Shaping a nanobody against a Nocardioidaceae N-acetyltransferase

Our target is an N-acetyltransferase from Nocardioidaceae, possibly one domain of a larger protein: MRLPATVATERLTLDLILPDEAARMVAATPDGRDPRWHPDYPRQDDRDAASMVKGSDAGAGWGPRHVTRTFDGLVFGSIGFFGPPAPADDGVDEAEIGYGLVADARGRGVATEAVRALLAQADALGVRVRASVLPDNAASIRVLAKCGFTELRGANEDGELVMARPLRSPG

Our starting binder is this nanobody: QVQLVESGGGLVQPGGRLRLSCAASGFRVRFYARQWYRQSPGTERELVAAIRSGDGGADYGDSVKGRFTISRDNAKTTVYLEMNSLKPEDTATYYCSATRGWRAYWGRGTQVTVSS

Predicted starting complex, target first:
């Protein structure tokens, strides 16, 4: 299963983070900064997501992506999957989504827009999407609820609430 | 639930050494990236050392390269920071963290004081 290298939305461009850029994000040196990066990007979580990048095709498109404002190219967050789909206990292919935005980009529907775009890609391949979120992260829980993550699976062994978005019926 | 507990901090003379430990509860933490940060009063928290989740490679802050070593036990639940050639500038509260992509967990910290 393969996702496109670029996913576009009304306001956003979601480009896969490739190994050379991932290395610069992880290193976070002043000389390695891309001038398109928001001053607060990458956040530590974005750097850790970048450290997961494998291979030149970024896990067949299931890796992390920049959240970029299309009109001016400003990079202000990241979004993606923790890895390619794998069969869940019920045999359905499932992937875990994650995302984060710099603080001044929050509260503008950006996260919801980005998540919905990747959900559309997963839907086209019959992949169910889950997310894990700390119980006190009300903002992320609201985004996930808006995006249809209505299957509540309780807490995992790490204390994270696991929410999944049921697959839509074909047609 | 992931919980991180730092230990091994204390008072040491300049030129001395310490070994910090960060014990983690939670089975999945062995697949997480692990980091040490430090913070002195009136400063921002700074990265000291990290072990990446993927390839297990280590990264170090410029001020500690060659003096500090991060390592991980065989079970990958405990990480260590071997601190050699300590300087008064290394005085700080040292925190460990564990991250999985867009998620981070933090310990409560252990104090290291380097003073004559």
């Amino acid at each position: 299963m393969r996702l496109p290298a670029t996913v576009a939305t009304e306001r956003l461009t979601l480009d896969l983070i490739l190994p050379d850029e991932a290395a610069r994000m992880v290193a976070a040196t002043p000389d390695g900064r891309d001038p398109r990066w928001h001053p607060d990007y990458p956040r530590q979580d974005d750097r850790d997501a970048a450290s997961m990048v494998k291979g030149s095709d970024a896990g067949a498109g299931w890796g992390p992506r920049h959240v970029t404002r299309t009109f001016d190219g400003l990079v202000f967050g990241s979004i993606g999957f923790f890895g390619p789909p794998a069969p869940a206990d019920d045999g359905v292919d499932e992937a875990e989504i994650g995302y984060g935005l710099v603080a001044d980009a929050r509260g503008r529907g950006v996260a919801t827009e980005a998540v919905r775009a990747l959900l559309a890609q997963a839907d086209a391949l019959g992949v169910r999407v889950r997310a894990s979120v700390l119980p006190d992260n009300a903002a992320s829980i609201r985004v996930l609820a808006k995006c249809g993550f209505t299957e509540l699976r309780g807490a995992n062994e790490d204390g994270e609430l696991v929410m999944a978005r049921p697959l839509r019926s074909p047609g | 639930q992931v919980q991180l507990v730092e230990s091994g901090g204390g008072l040491v003379q300049p030129g001395g050494r310490l070994r910090l430990s960060c014990a983690a509860s939670g089975f999945r933490v062995r697949f997480y990236a692990r980091q040490w940060y430090r913070q002195s009063p009136g400063t921002e928290r700074e990265l000291v050392a990290a072990i990446r989740s993927g390839d297990g490679g280590a990264d170090y802050g410029d001020s500690v390269k060659g003096r500090f070593t991060i390592s991980r036990d065989n079970a990958k639940t405990t990480v260590y920071l071997e601190m050699n050639s300590l300087k008064p500038e290394d005085t700080a509260t040292y925190y460990c963290s564990a991250t999985r992509g867009w998620r981070a967990y933090w310990g409560r910290g252990t104090q290291v004081t380097v003073s004559s």

Nothing here comes from a binding experiment; every structure and outcome is a prediction. Residues are numbered sequentially along each chain, without an antibody numbering scheme.

How does the starting design sit? Its CDR3 loop makes most of the contacts. There, Trp102 nestles among the target's Ala49, Pro64, Phe82 and neighboring strands, while Arg100 and Arg103 form salt bridges with the target's Glu96 and Glu160, respectively. To one side, the nanobody's N-terminus and CDR1 meet the target's Glu157 and Asp158. Each step mutates the best design so far, the incumbent, and is compared with it.

What happens with R28Y and S53N? The binder's Arg28, in CDR1, rests against the target's Asp158, and Ser53, in CDR2, grazes the target's Ser51 and Met52. The pair is predicted to diminish binding, and no reliable pose emerges. Losing a positive charge beside an acidic loop may hurt, but we cannot separate the two mutations.

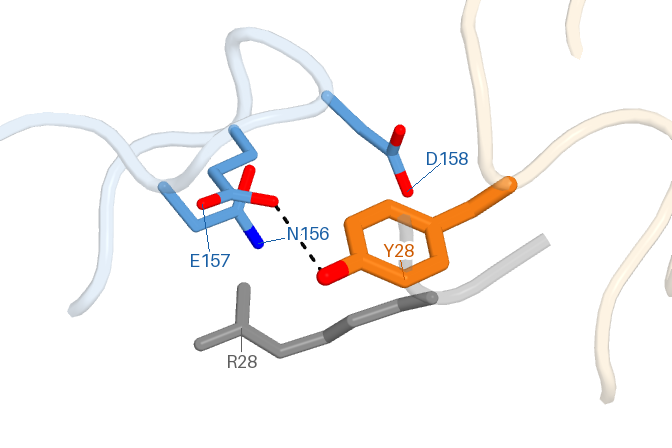
R28Y near the target's Asn156, Glu157 and Asp158, with the old side chain gray, the new one orange and target residues blue. Dashes in these pictures mark polar contacts in a single prediction; the text counts only contacts that most of the models share.

Next, what about R52F, G54A and A104T together? In CDR2, Arg52 brushes the target's Ser51 and Gly54 has no consistent partner; in CDR3, Ala104 just reaches the target's Asp45. This variant ranks lower and cannot be placed with confidence. Such faint original contacts do not explain why.

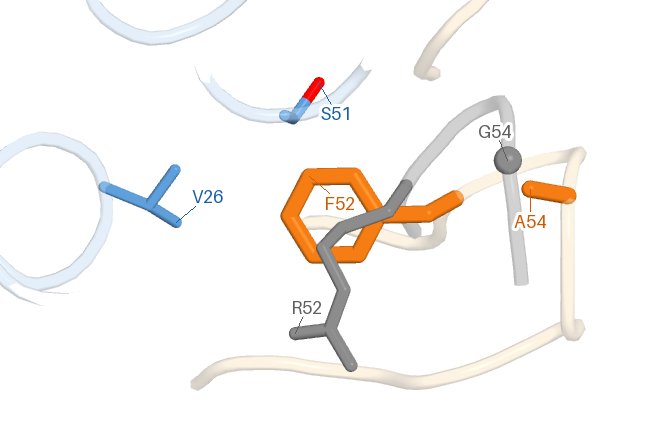
R52F and G54A overlaid on the incumbent's pose, beside the target's Val26 and Ser51.

How does G101K fare? Gly101, in CDR3, hydrogen-bonds through its backbone to the target's Asp48. With lysine, the nanobody is predicted to bind worse, and its placement becomes uncertain. Acidic residues are close, but so are the target's Met52 and Phe82, which may make a poor setting for a charge.

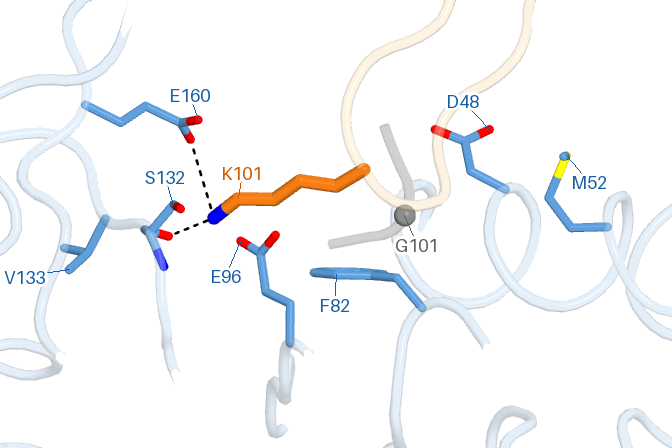
G101K among the target's Asp48, Met52, Phe82, Glu96 and Glu160.

Suppose we make R28A, R52E and R103D? Arg28 leans on the target's Asp158, Arg52 skims Ser51, and Arg103 lies against the target's Val133 and Leu134 while pairing with Glu160. The combination is predicted to diminish binding and yields no dependable pose. Trading three positive charges for two negative ones probably suits this acidic surface badly, though no single mutation is isolated.

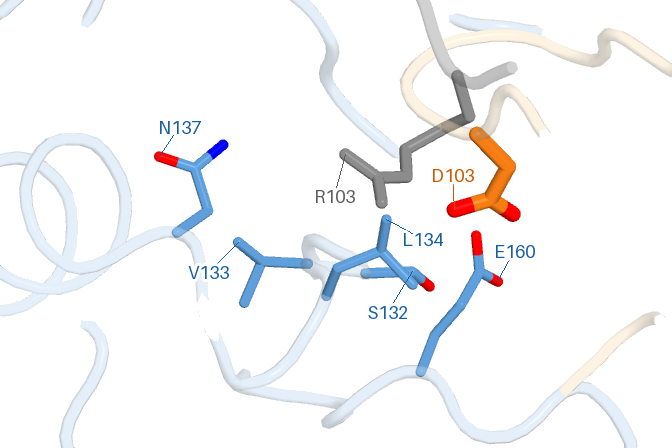
R103D overlaid on the incumbent's pose, near the target's Val133, Leu134 and Glu160.

Where do A33S, R52F and G101M take us? Ala33, in CDR1, hardly reaches the target's Asp48, Arg52 still only brushes Ser51, and Gly101 has its backbone bond to Asp48. Together they are predicted to boost binding, and this becomes the incumbent.

Ser33 now hydrogen-bonds to Asp48, and Phe52 lies against the target's Val26, Arg47, Asp48 and Ser51. Met101 keeps the backbone bond and adds contact with the target's Ala49, Met52 and Phe82, plausibly suiting that greasy patch better than lysine does. Elsewhere, the binder's Asp59 gains a salt bridge to the target's Arg47, while Arg100 loses its bridge to Glu96 and Arg103 shifts from Leu134 toward Phe82. The three mutations share the credit; remember that R52F ranks lower in different company.

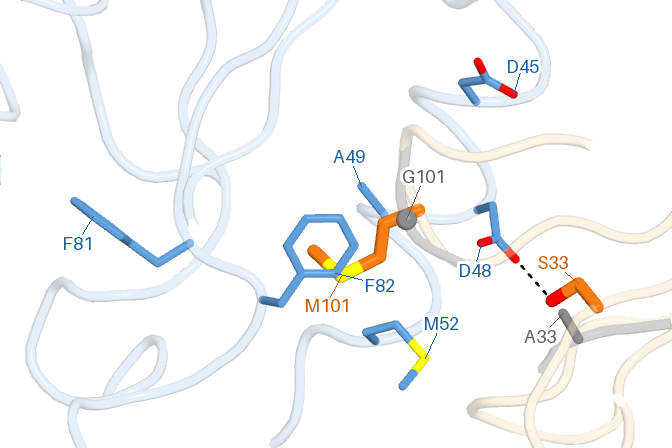
G101M and A33S with the target's Asp45, Asp48, Ala49, Met52 and Phe82.

What does R100Y do? In the incumbent, Arg100 of CDR3 rests on the target's Phe82. The variant ranks higher, so we keep it. Tyr100 touches both Phe82 and the target's Met52. With the salt bridge already gone, an aromatic ring likely makes better use of this nonpolar surface.

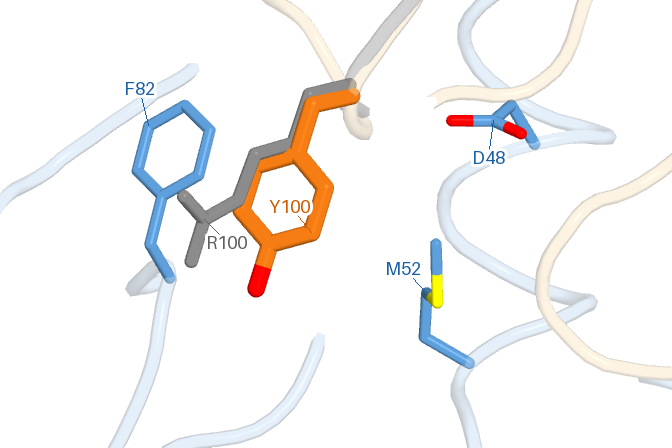
R100Y beside the target's Asp48, Met52 and Phe82.

Now consider T99N, W102Q and R103Q, all in CDR3: what follows? Thr99 lightly touches the target's Asp45 and Asp48. Trp102 fills its pocket and hydrogen-bonds to the target's Ser78, and Arg103 now bridges both Glu96 and Glu160. This design is predicted to bind far worse, with no trustworthy pose. Small neutral amides presumably replace neither the large ring nor the charge, although their effects are entangled here.

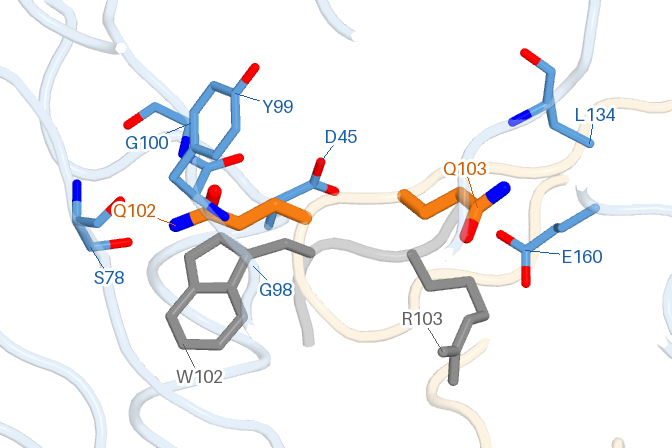
W102Q and R103Q overlaid on the incumbent's pose, with the target's Ser78, Gly98, Tyr99, Leu134 and Glu160.

How about R28S with M101A? Arg28 by now only grazes the target's Asp158, while Met101 contacts the target's Asp48, Ala49, Met52 and Phe82. The result ranks lower. Ser28 gains hydrogen bonds to Asp158 and touches Glu157, and Ala101 keeps its predecessor's partners except Met52. Lost nonpolar contact may outweigh the new bonds, though the lost charge at 28 could also matter.

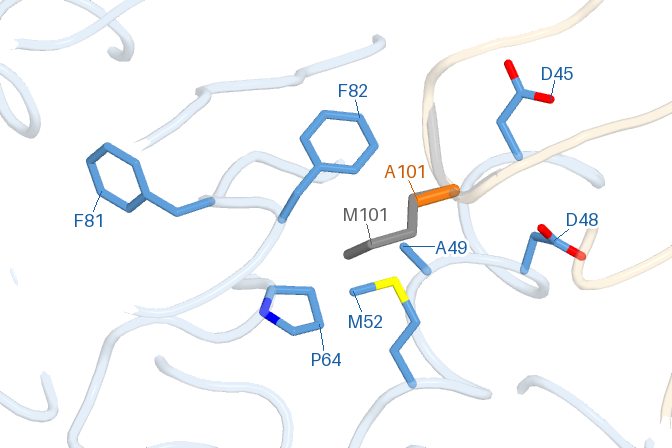
M101A among the target's Asp48, Ala49, Met52 and Phe82.

What comes of F52D and Y105K? Phe52 covers the target's Val26 and the helix around Arg47. Tyr105, in CDR3, meets the target's Leu134 and Asp158 and hydrogen-bonds to Glu160. These mutations are predicted to diminish binding greatly, leaving the pose unresolved. Each new charge has an opposite charge nearby, yet that apparently fails to make up for removing two rings.

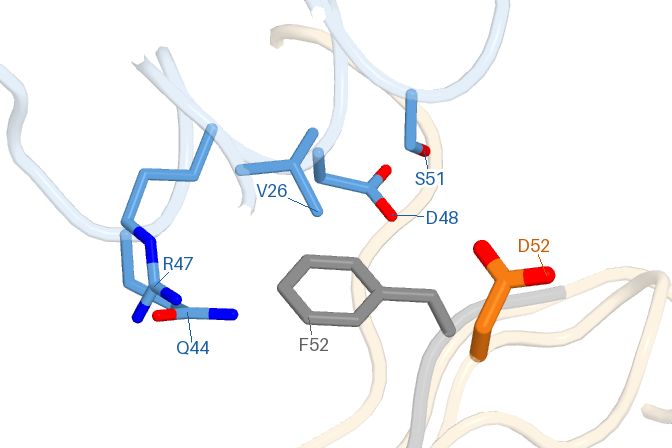
F52D overlaid on the incumbent's pose, near the target's Val26, Arg47, Asp48 and Ser51.

And W102F alone? Trp102 contacts the target's Ala49, Pro64, Ser78 through Gly80, Phe82, Gly98 and Tyr99, with a hydrogen bond to Ser78. Phenylalanine ranks far lower, and no convincing pose remains. It is aromatic too, but smaller and without the ring NH, so the pocket probably depends on tryptophan's size, its hydrogen bond, or both.

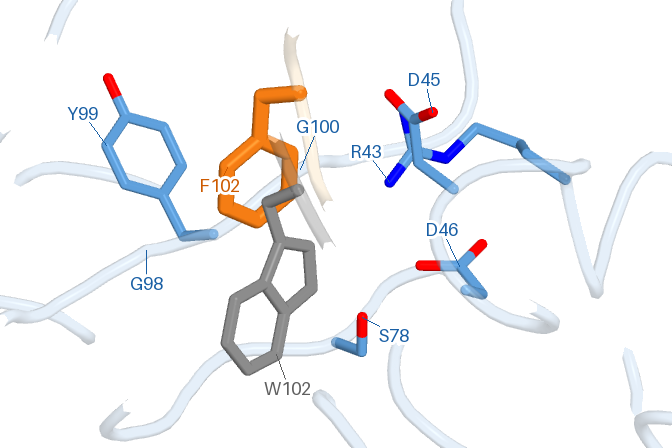
W102F with the target's Asp45, Ser78, Gly98, Tyr99 and Gly100.

What if A104T comes back by itself? Ala104 makes only glancing contact with the target's Asp45 and Leu134. This time the design is predicted to bind better, and it takes over as incumbent. Thr104 hydrogen-bonds to Asp45, and the binder's Thr99 settles against the target's Asp48 again. A small hydroxyl side chain seems well matched to that exposed carboxylate.

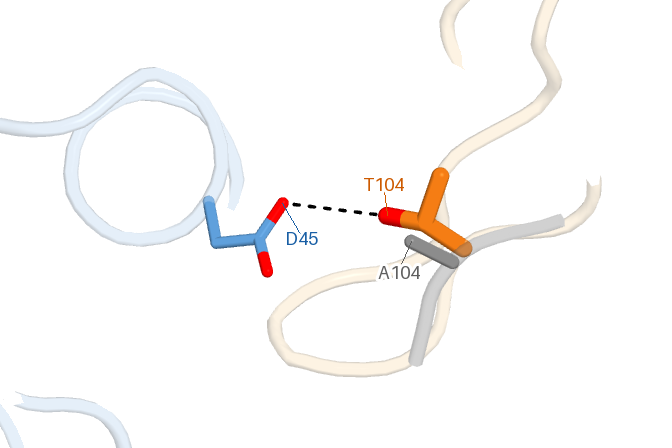
A104T beside the target's Asp45.

What should we expect of G54A and G57T? Neither CDR2 glycine has a lasting contact with the target. The pair ranks higher, and both mutations are carried forward. Ala54 now rests on the target's Ser51, while Thr57 still has no steady partner. The added contact may help, as may a stiffer loop. Notice that R52F, G54A and A104T, which rank lower as a trio, all now belong to the incumbent: context matters.

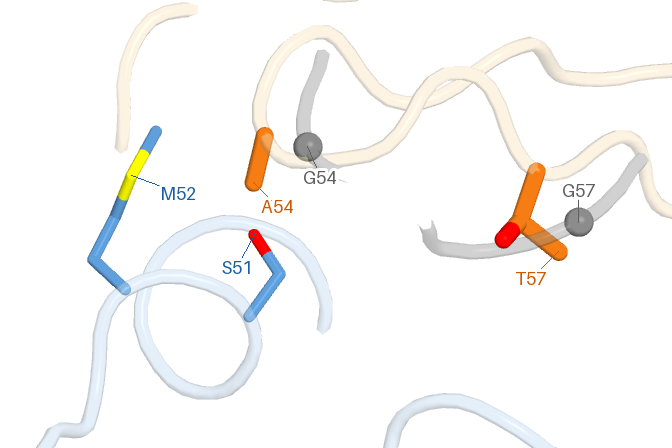
G54A and G57T with the target's Ser51 and Met52.

What does R103Y bring? Arg103 lies on the target's Phe82 and forms salt bridges with Glu96 and Glu160. Tyrosine is predicted to bind far worse, and the complex has no well-defined arrangement. Unlike at position 100, this swap removes an arginine whose charge is in use, which likely explains the contrast.

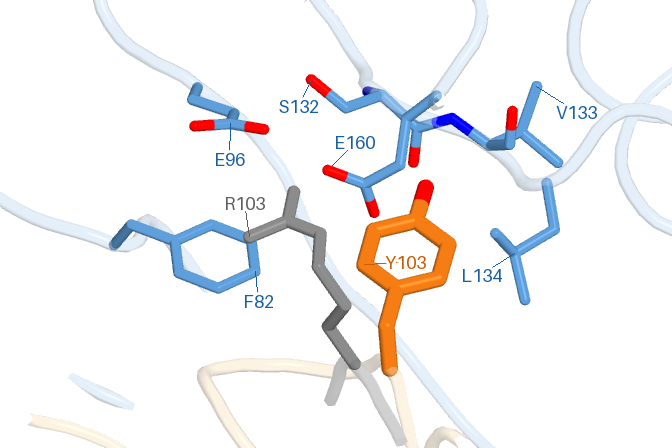
R103Y overlaid on the incumbent's pose, among the target's Phe82, Glu96, Leu134 and Glu160.

How do F52R, A54V and Y100Q play out? Phe52 touches the target's Val26 and Arg47, Ala54 its Ser51, and Tyr100 its Met52 and Phe82. The variant ranks far lower. Arg52 still reaches Val26 but brings a positive charge close to Arg47. Val54 meets Met52 instead of Ser51, and Gln100 only skims Asp48 and Phe82. Repulsion and lost aromatic contact are both plausible causes.

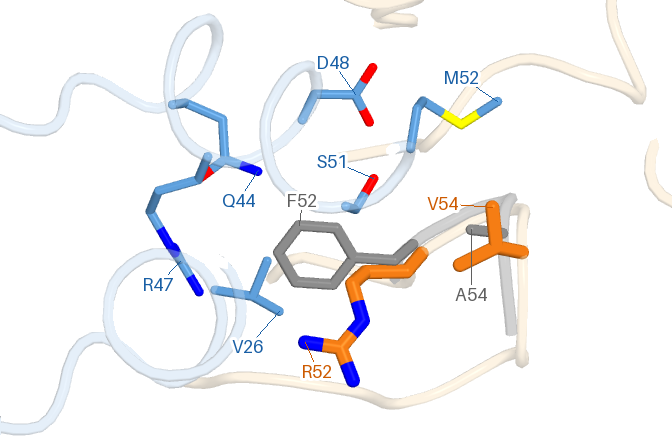
F52R and A54V near the target's Val26, Arg47, Ser51 and Met52.

And what of T99N, M101H and R103N? Thr99 sits against the target's Asp45 and Asp48, Met101 occupies the patch of Ala49, Met52 and Phe82, and Arg103 holds both glutamates. The set is predicted to diminish binding sharply, and the pose is again uncertain. Losing the salt bridges fits the result for R103Y, but the other mutations may contribute.

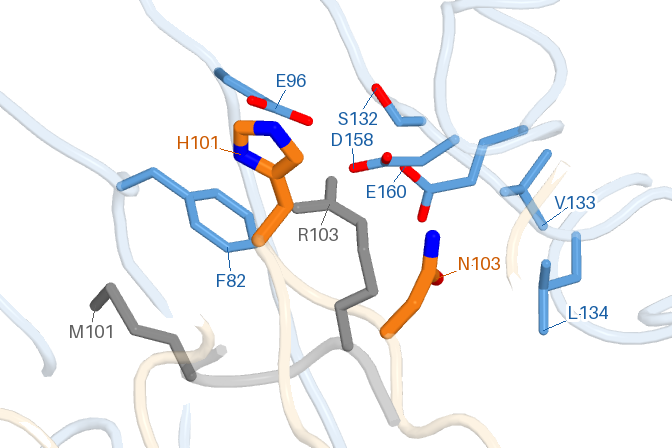
M101H and R103N overlaid on the incumbent's pose, with the target's Phe82, Glu96, Leu134 and Glu160.

The best design overall therefore carries A33S, R52F, G54A, G57T, R100Y, G101M and A104T. It ranks far higher than the start, and its interface is predicted with confidence: QVQLVESGGGLVQPGGRLRLSCAASGFRVRFYSRQWYRQSPGTERELVAAIFSADGTADYGDSVKGRFTISRDNAKTTVYLEMNSLKPEDTATYYCSATYMWRTYWGRGTQVTVSS

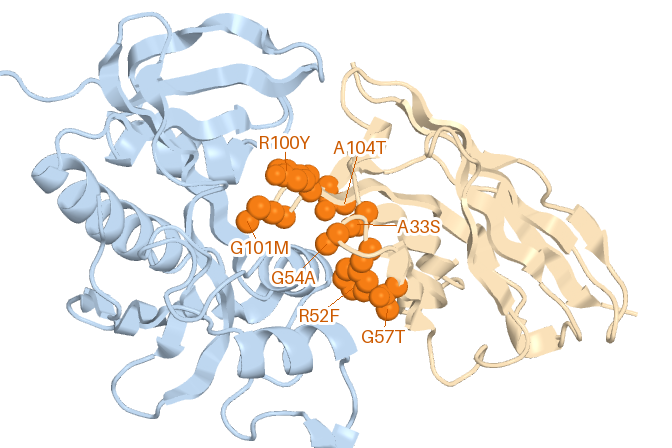
The whole final complex, with the target pale blue, the binder pale orange and side chains that differ from the start as orange spheres.

So what does this target want? The predictions favor a CDR3 anchored by tryptophan at 102, in the pocket by the target's Ser78, and arginine at 103, paired with the target's Glu96 and Glu160. Beside these, they favor tyrosine at 100 and methionine at 101 over the target's Met52 and Phe82, and threonine at 104 for Asp45. With evidence only from combined mutations, they also favor serine at 33 for the target's Asp48, phenylalanine at 52 against Val26 and Arg47, alanine at 54, and keeping Tyr105.

They argue against shrinking the ring at 102, removing the charge at 103 or putting lysine at 101, and less directly against either charge at 52. Although this site is acidic, the predictions reward a positive charge where it has a definite partner, and nonpolar side chains on the greasy patches between.